The target was an mRNA interferase from Bacillota: MVNKWEIYFCNLNPTQGSEQQGKRPVLVISNDAVNHVLPVSTVLPLSSVKAGHKVYPTEVFLSSKTSGLPKDSVAMCQQIRTLSHDRFENLVSTLQDVDLQDEIKEALRQYLEL

The starting antibody Fv, numbered sequentially along each chain, was: VH: QVQLQESGPGLVKPSETLSLTCTVSGFSMEDSRLHWVRQAPGKGLEWLGVIIYVDEIHYNTPFTSRLTISVDTSKNQFSLKLSSVTAADTAVYYCARLRRYGSSHWGQGTLVTVSS VL: EIVLTQSPDFQSVTPKEKVTITCRASQSINKFLHWYQQKPDQSPKLLIKHASRLQSGIPSRFSGSGSGTDFTLTINSLEAEDAATYYCQQSYSYPVTFGQGTKLEIK

Folding the sequences together gives this model.
């Protein structure tokens, strides 16, 4: 059962162009009413970053301590994607910091002009 | 739950160094923007500086020569040192976790008086 | 640095009236403007974030609007507990800056 704010590894292929590709950690951002009813969920791919990385306004920084991933990463609003539940592999963690949850929501609002 | 609490001496002599510590809990310092803000009695809020992701530091321009912000992640603390203080530095000092999109959590504040 | 200018500096208001406080930025800050309430001997309390988003737990009589350089905090039907000093704060760029404050008193 996929839940909002969970971090999974997912296979993002196939893709085209500049779409985020490969097997990547993703953050579930769709609400649980949808996650539990539909066979799909909407996610933000996470990409690892190194010290000094400039975080774009459409990205939210997540430390490795918070994400449960080996490296610091950014959640990329510009790579938002809806994936079949068949693509979801192991659960890594759940993002519990409500202020980071809110920052992700605000970054999405800015990106989508909502 | 997110908490921040300031601690340090309430009285500092002129020309000495003001030193405060903020102890935090309920969040990761490593993905936070942690700020110091002060308020002189009867005056408005004055931003002092920030440490971002326990790495990048910005100071407000008037304070660049006197202010040091540091962090100790193992103790969940970040600190302020303000050197060469005068009576103009008497204020309530706040530590805060501020987000770019506006979410914020503040400590209760601590009054520091600069007096002989 | 971005200067935030609030208006008015002070206002004495009758309960149940509508109150409007403005904040003008010296340059465009998009929607990166936030509103705080501060009562004596208390830390600032977030009311409105990102120009118009009501903070959880804040009464719906508070609202915010604006973008760019001109922002407004509105209190519909003022209550006695709303007597406080109000600050705007921008998060668009460092240094972070605050407006000079608006003190509301109850008549």
């Amino acid at each position: 059962m996929v839940n909002k704010w969970e971090i999974y590894f997912c296979n993002l292929n196939p893709t085209q162009g500049s779409e985020q590709q490969g097997k990547r950690p993703v953050l579930v951002i769709s609400n649980d009413a949808v996650n539990h009813v539909l066979p799909v969920s909407t996610v933000l791919p996470l990409s690892s970053v190194k010290a000094g990385h400039k975080v774009y306004p459409t990205e939210v920084f997540l430390s490795s301590k918070t994400s449960g991933l080996p490296k610091d990463s950014v959640a990329m609003c510009q790579q938002i994607r809806t994936l079949s539940h068949d693509r979801f592999e192991n659960l890594v963690s759940t993002l519990q910091d409500v202020d980071l949850q809110d920052e992700i929501k605000e970054a999405l609002r800015q990106y989508l002009e909502l | 739950q997110v908490q921040l609490q300031e601690s340090g001496p309430g009285l500092v002599k002129p020309s000495e160094t003001l030193s405060l510590t903020c102890t935090v809990s309920g969040f990761s310092m490593e993905d936070s923007r942690l700020h110091w803000v002060r308020q002189a009695p009867g005056k408005g809020l004055e931003w002092l500086g920030v440490i971002i992701y326990v790495d990048e530091i910005h100071y407000n321009t008037p304070f660049t020569s006197r202010l040091t912000i540091s962090v100790d992640t193992s103790k969940n603390q970040f600190s302020l040192k303000l050197s060469s203080v005068t009576a103009a530095d008497t204020a309530v000092y706040y530590c805060a976790r501020l987000r770019r999109y506006g979410s914020s959590h503040w400590g209760q504040g601590t009054l520091v008086t600069v007096s002989s | 640095e971005i200067v935030l200018t609030q208006s008015p500096d002070f206002q004495s208001v009758t309960p149940k009236e509508k109150v409007t406080i403005t904040c003008r930025a010296s340059q465009s800050i998009n929607k990166f403007l936030h509103w705080y309430q501060q009562k004596p001997d208390q830390s600032p309390k977030l009311l409105i974030k990102h120009a118009s988003r009501l903070q959880s737990g804040i009464p719906s009589r508070f609202s915010g609007s604006g973008s760019g350089t001109d922002f407004t905090l509105t209190i519909n039907s003022l209550e006695a507990e709303d007597a406080a000093t109000y600050y705007c704060q921008q998060s668009y760029s460092y240094p972070v800056t605050f407006g000079q404050g608006t003190k509301l008193e109850i008549k």

All structures and effects on binding described here were computed by a structure prediction model, and none was measured in the laboratory.

In step 1, changing VL Arg53 to Gly gave lower predicted affinity than the starting design, which served as the reference. This CDR-L2 arginine had formed a salt bridge with target Glu106 and rested against target Arg109. The variant could not be placed reliably, but the result suggested that these contacts outweighed any repulsion between the two arginines.

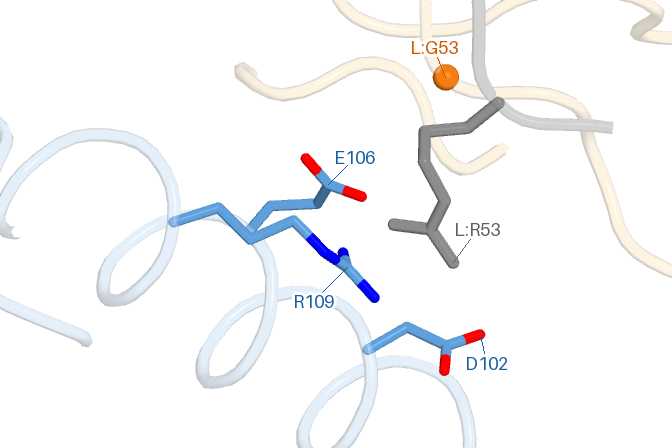
VL Arg53 to Gly beside target Glu106 and Arg109, with the old side chain in gray, the new one in orange and target residues in blue. Each close-up shows one of several predicted models, with close polar atoms joined by dashes; the text counts only contacts that most of the models share.

Step 2 combined VH Asp31 to Glu with VH Tyr53 to Phe, and predicted affinity was lower. Asp31 in CDR-H1 had hydrogen-bonded to target Ser63 and Thr66, while Tyr53 in CDR-H2 lay against target Phe61. No dependable complex emerged to show whether the longer acid or the missing hydroxyl was responsible.

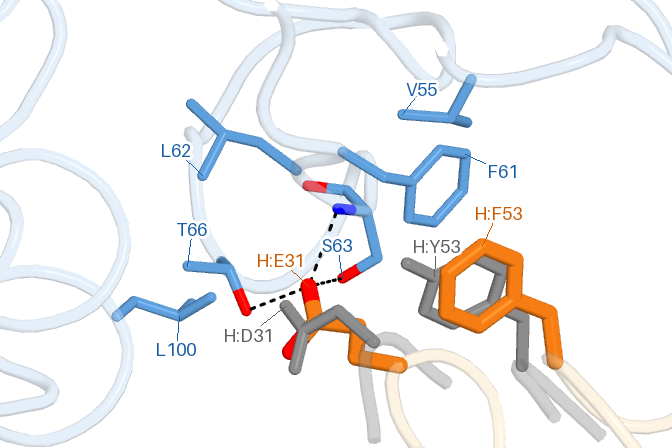
VH Asp31 to Glu and Tyr53 to Phe, with target Phe61, Ser63 and Thr66.

Step 3, VH Phe27 to Tyr with VH Ser28 to Gln, produced much lower predicted affinity. These CDR-H1 residues had only grazed the target, the first at Asp97 and the second at Ser63, Lys65 and Thr66. Such light contacts did not explain so large a loss.

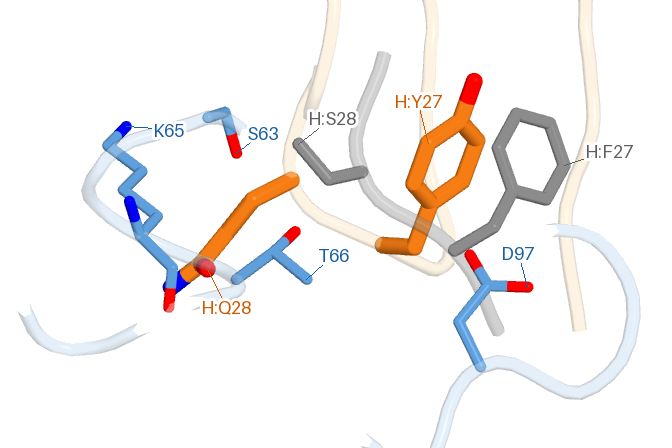
VH Phe27 to Tyr and Ser28 to Gln, near target Lys65, Thr66 and Asp97.

Changing VH Tyr101 to His in step 4 lowered predicted affinity. The CDR-H3 tyrosine had lain against Glu106 and Ala107 on a target helix. Histidine's position was uncertain, but its smaller ring may have covered that surface less well.

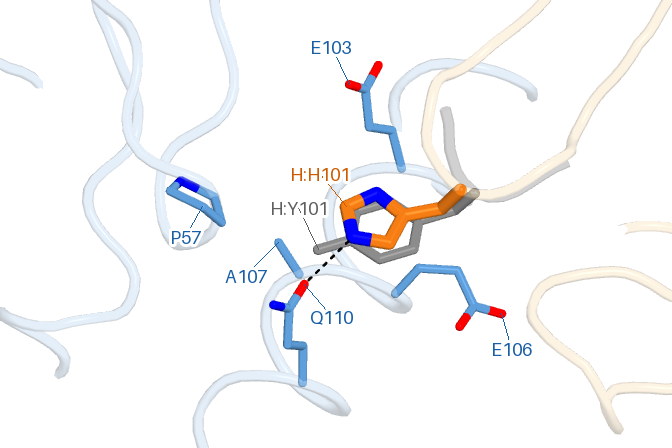
VH Tyr101 to His, with target Glu106 and Ala107.

With VH Glu30 to Val, step 5 was predicted to have lower affinity. The CDR-H1 glutamate had brushed target Phe61, Ser63 and Lys65. Losing a negative charge near that lysine was a plausible cause, although no reliable model of the variant confirmed it.

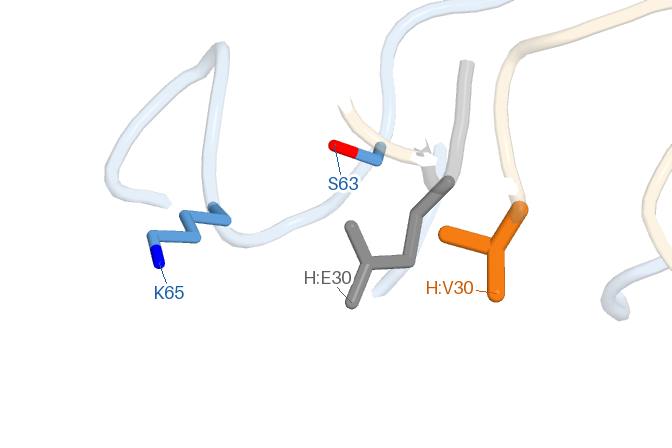
VH Glu30 to Val, beside target Ser63 and Lys65.

Step 6 paired VH Tyr101 to Pro with VL Asn30 to Leu; predicted affinity was much lower. Proline removed the ring that met the target helix and may have distorted CDR-H3, while leucine replaced a polar CDR-L1 residue just within reach of target Gln110. The two effects could not be separated.

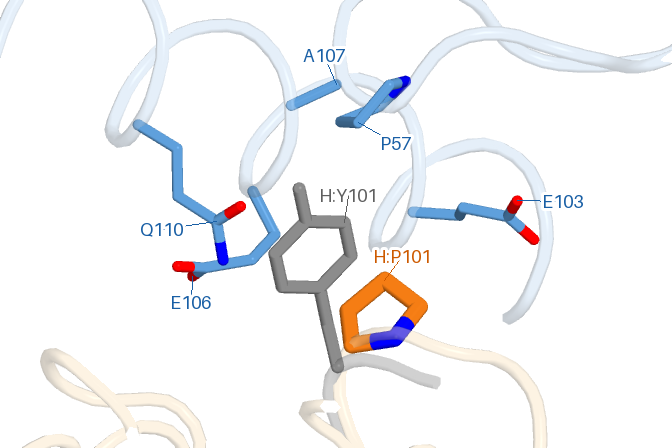
VH Tyr101 to Pro, with target Glu106, Ala107 and Gln110.

In step 7, VH Ser103 to Leu led to lower predicted affinity. This CDR-H3 serine had touched target Asp99 and hydrogen-bonded to target Asp102. Leucine found no well-defined position, and a bulky side chain without a hydroxyl probably suited this acidic patch poorly.

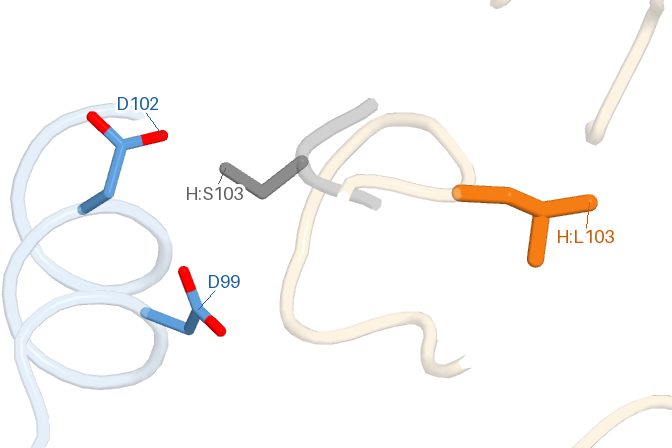
VH Ser103 to Leu, overlaid on the reference pose beside target Asp99 and Asp102.

Step 8 introduced VH Asp31 to Tyr and VH Tyr53 to Trp, which together lowered predicted affinity sharply. Both enlarged residues that had already been in contact around target Phe61 and Ser63. Crowding and loss of the aspartate's hydrogen bonds were possible causes, but the new geometry remained unresolved.

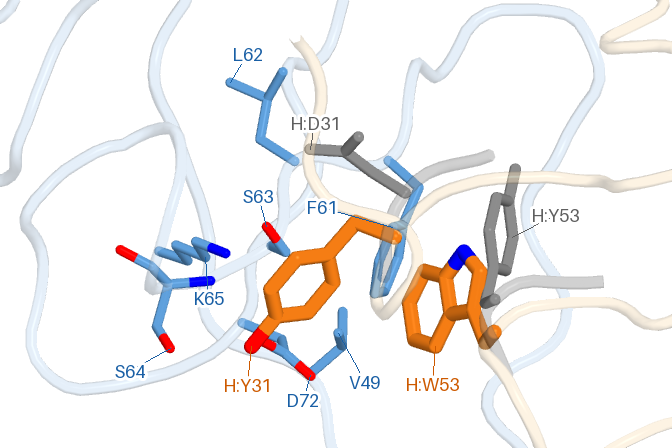
VH Asp31 to Tyr and Tyr53 to Trp, overlaid on the reference pose near target Phe61 and Ser63.

After VH Tyr53 to Asp in step 9, predicted affinity was lower. A short, charged side chain would be a poor replacement for an aromatic ring against target Phe61, though the variant's own contacts could not be established.

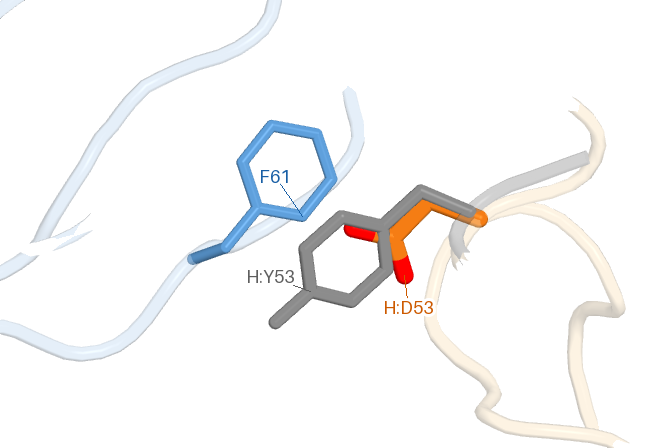
VH Tyr53 to Asp, with target Phe61.

Step 10 joined VH Tyr101 to Asn with VL Arg53 to Ser and yielded lower predicted affinity. Both original residues had met target Glu106, one with its ring and the other through a salt bridge. The small polar replacements gave no convincing complex and presumably could not reproduce those contacts.

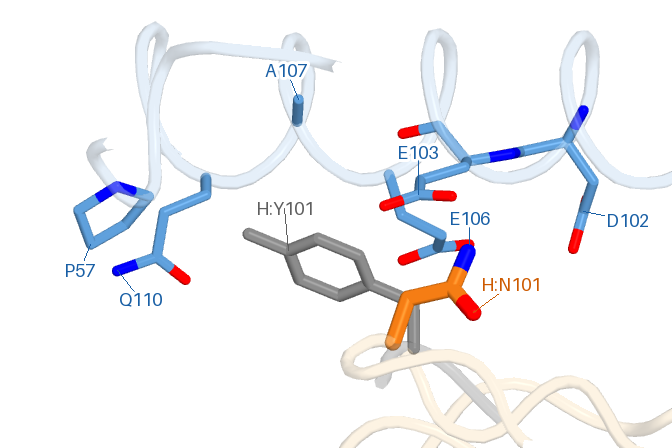
VH Tyr101 to Asn, near target Glu103, Glu106 and Ala107.

Step 11 tested VH Tyr53 to Trp alone, and predicted affinity came out lower. Tryptophan could not be placed securely against target Phe61, so ring size or shape seemed to matter as well as aromatic character. The milder loss than in step 8 suggested that VH Tyr31 had added a penalty there.

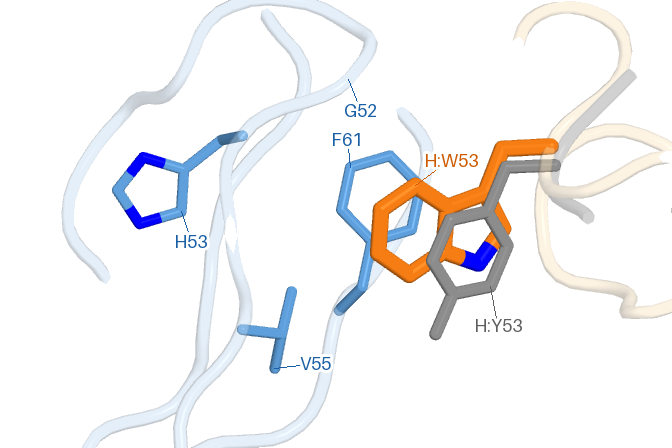
VH Tyr53 to Trp, with target Val55 and Phe61.

In step 12, VL Asn30 to Asp gave much higher predicted affinity. Where asparagine had scarcely reached target Gln110, aspartate formed a hydrogen bond, perhaps because a carboxylate is a stronger acceptor of nearly the same size. Elsewhere, VH Arg100 settled against target Pro57 and hydrogen-bonded to the backbone of target Val55 and Tyr56, while VH Arg99 lost its salt bridge with target Glu103. The gain may therefore have extended beyond the local bond. This variant became the reference.

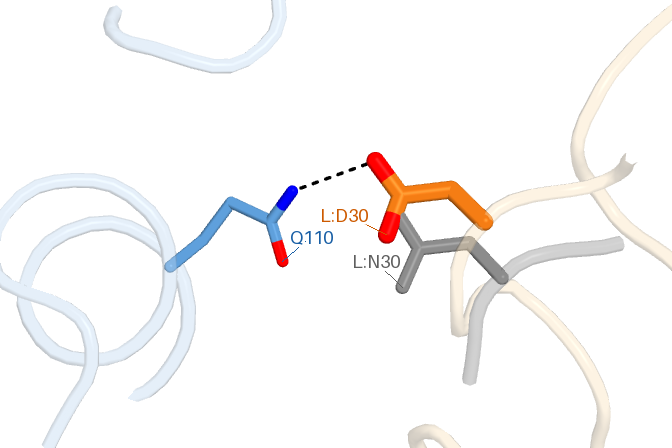
VL Asn30 to Asp, beside target Gln110.

Step 13 added VH Glu30 to Ser and VH Ser103 to Lys, leaving predicted affinity much lower than that of the new reference. The pair removed a charge near target Lys65 and the serine that bonded to target Asp102. Lysine might have been too long despite its complementary charge, but neither substitution was isolated and the binding mode was uncertain.

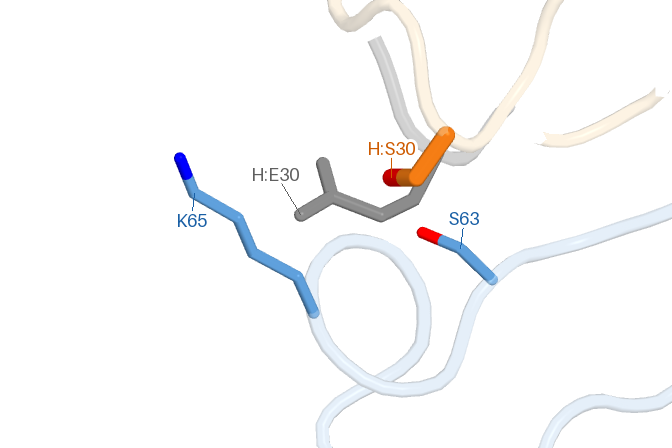
VH Glu30 to Ser, with target Ser63 and Lys65.

For VL His50 to Tyr, in step 14, affinity was predicted to be far lower. The CDR-L2 histidine had hydrogen-bonded to both target Glu106 and Gln110. The larger tyrosine had no trustworthy placement and probably could not bridge them in the same way.

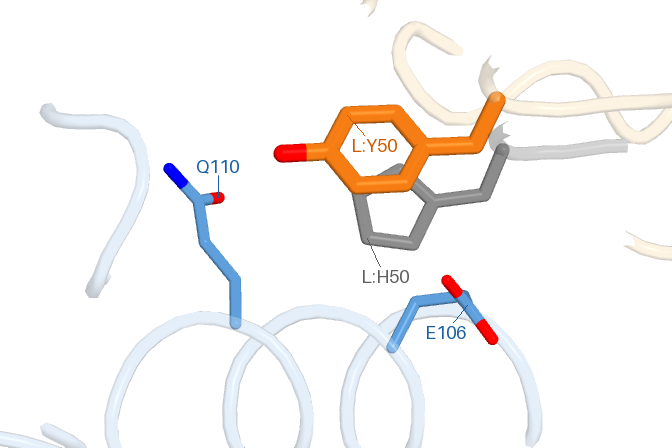
VL His50 to Tyr, with target Glu106 and Gln110.

Step 15 combined VH Ser28 to Thr with VH Arg99 to Gly, and predicted affinity was higher. Threonine, which adds a methyl group while keeping a hydroxyl, turned a glancing contact into packing against target Lys65 and a hydrogen bond to target Thr66. Glycine in CDR-H3 gave up the arginine's contacts with target Asp99, Leu100 and Glu103. Salt bridges appeared between VH Glu30 and target Lys65 and between VH Arg33 and target Glu103, whereas VH Asp31 no longer packed against target Thr66 and VH Arg100 lost its bonds to the target backbone. Neither substitution could be credited alone, and both entered the reference.

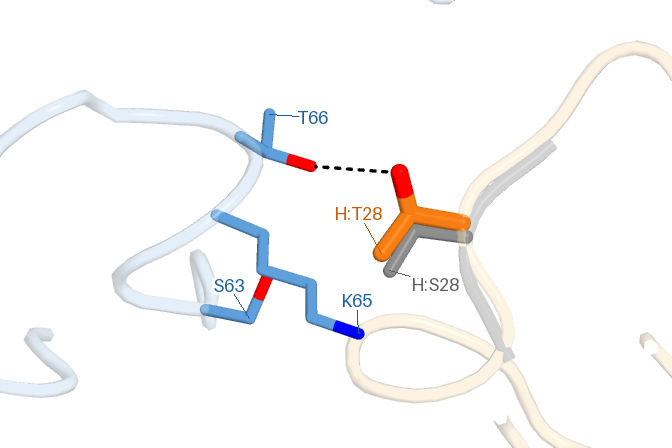
VH Ser28 to Thr, near target Ser63, Lys65 and Thr66.

In step 16, VH Asp31 to Met with VH Tyr53 to Met lowered predicted affinity greatly. The aspartate had hydrogen-bonded to target Thr66 and to both the backbone and side chain of target Ser63, and the tyrosine had rested on target Phe61. No clear arrangement was obtained, but flexible, nonpolar methionines seemed unlikely to replace that network or a flat ring.

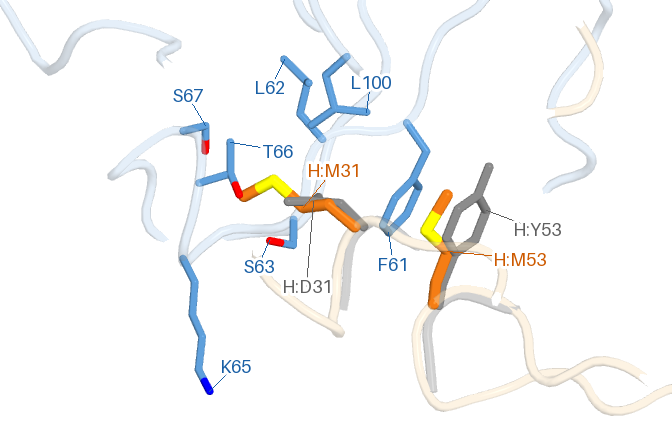
VH Asp31 to Met and Tyr53 to Met, overlaid on the reference pose near target Phe61, Ser63 and Thr66.

Step 17, VH Ser103 to Thr, resulted in higher predicted affinity. Threonine kept serine's contact with target Asp99 and also lay against target Glu103, hydrogen-bonding to it through both side chain and backbone. Unlike leucine or lysine, it retained a hydroxyl and added little bulk, which probably suited the site. VH Arg100 regained its hold on target Val55, Tyr56 and Pro57, while the salt bridge from VH Arg33 to target Glu103 disappeared. The substitution was kept.

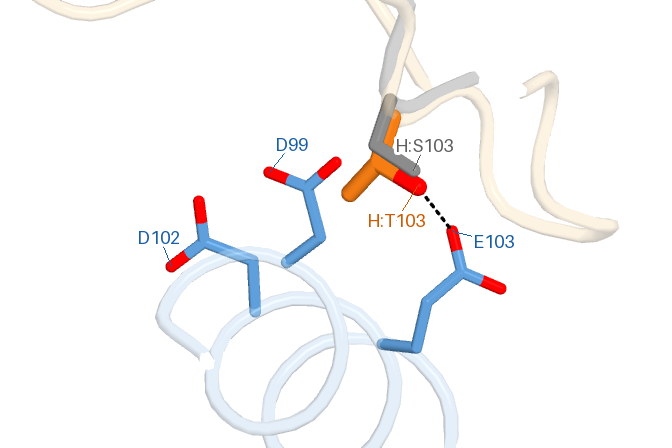
VH Ser103 to Thr, with target Asp99, Asp102 and Glu103.

The best design overall had much higher predicted affinity than the start and a confidently modelled interface. It carried VL Asn30 to Asp together with VH Ser28 to Thr, Arg99 to Gly and Ser103 to Thr: VH: QVQLQESGPGLVKPSETLSLTCTVSGFTMEDSRLHWVRQAPGKGLEWLGVIIYVDEIHYNTPFTSRLTISVDTSKNQFSLKLSSVTAADTAVYYCARLGRYGTSHWGQGTLVTVSS VL: EIVLTQSPDFQSVTPKEKVTITCRASQSIDKFLHWYQQKPDQSPKLLIKHASRLQSGIPSRFSGSGSGTDFTLTINSLEAEDAATYYCQQSYSYPVTFGQGTKLEIK

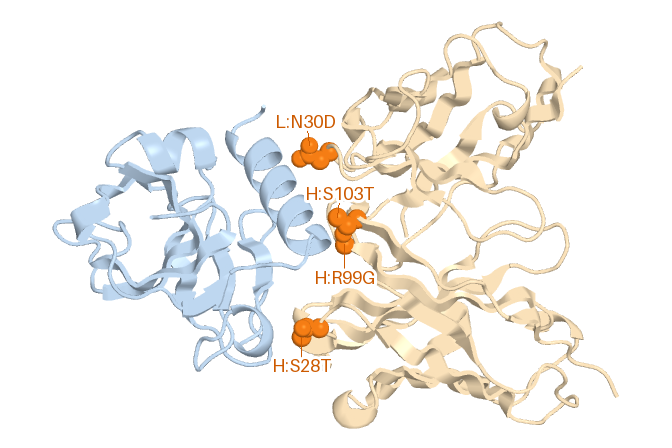
The final complex, with the target in pale blue, the binder in pale orange and side chains that differ from the start as orange spheres.

Taken together, the predictions favored a binder that lined the target's largely acidic helix, from Asp99 to Gln110, with closely fitting polar partners. These included a small hydroxyl residue at VH 103, preferably threonine, for target Glu103, and VL Asp30 and His50 for target Gln110. VL Arg53 paired with target Glu106, and the ring of VH Tyr101 lay along the helix. Among positions never varied, VH Arg97 and His105 engaged target Asp99, and VH Arg100 reached the target loop around Pro57.

On the target stretch from Phe61 to Thr66, the preferred set was VH Tyr53 against the phenylalanine, VH Glu30 opposite the lysine, and the short hydrogen-bonding side chains of VH Thr28 and Asp31. The predictions disfavored replacing either contact tyrosine, removing the charge at VH 30 or VL 53, and placing large side chains at VH 103 or VL 50. Longer residues at VH 31 also accompanied lower predicted affinity, although they were tested only alongside substitutions at VH 53.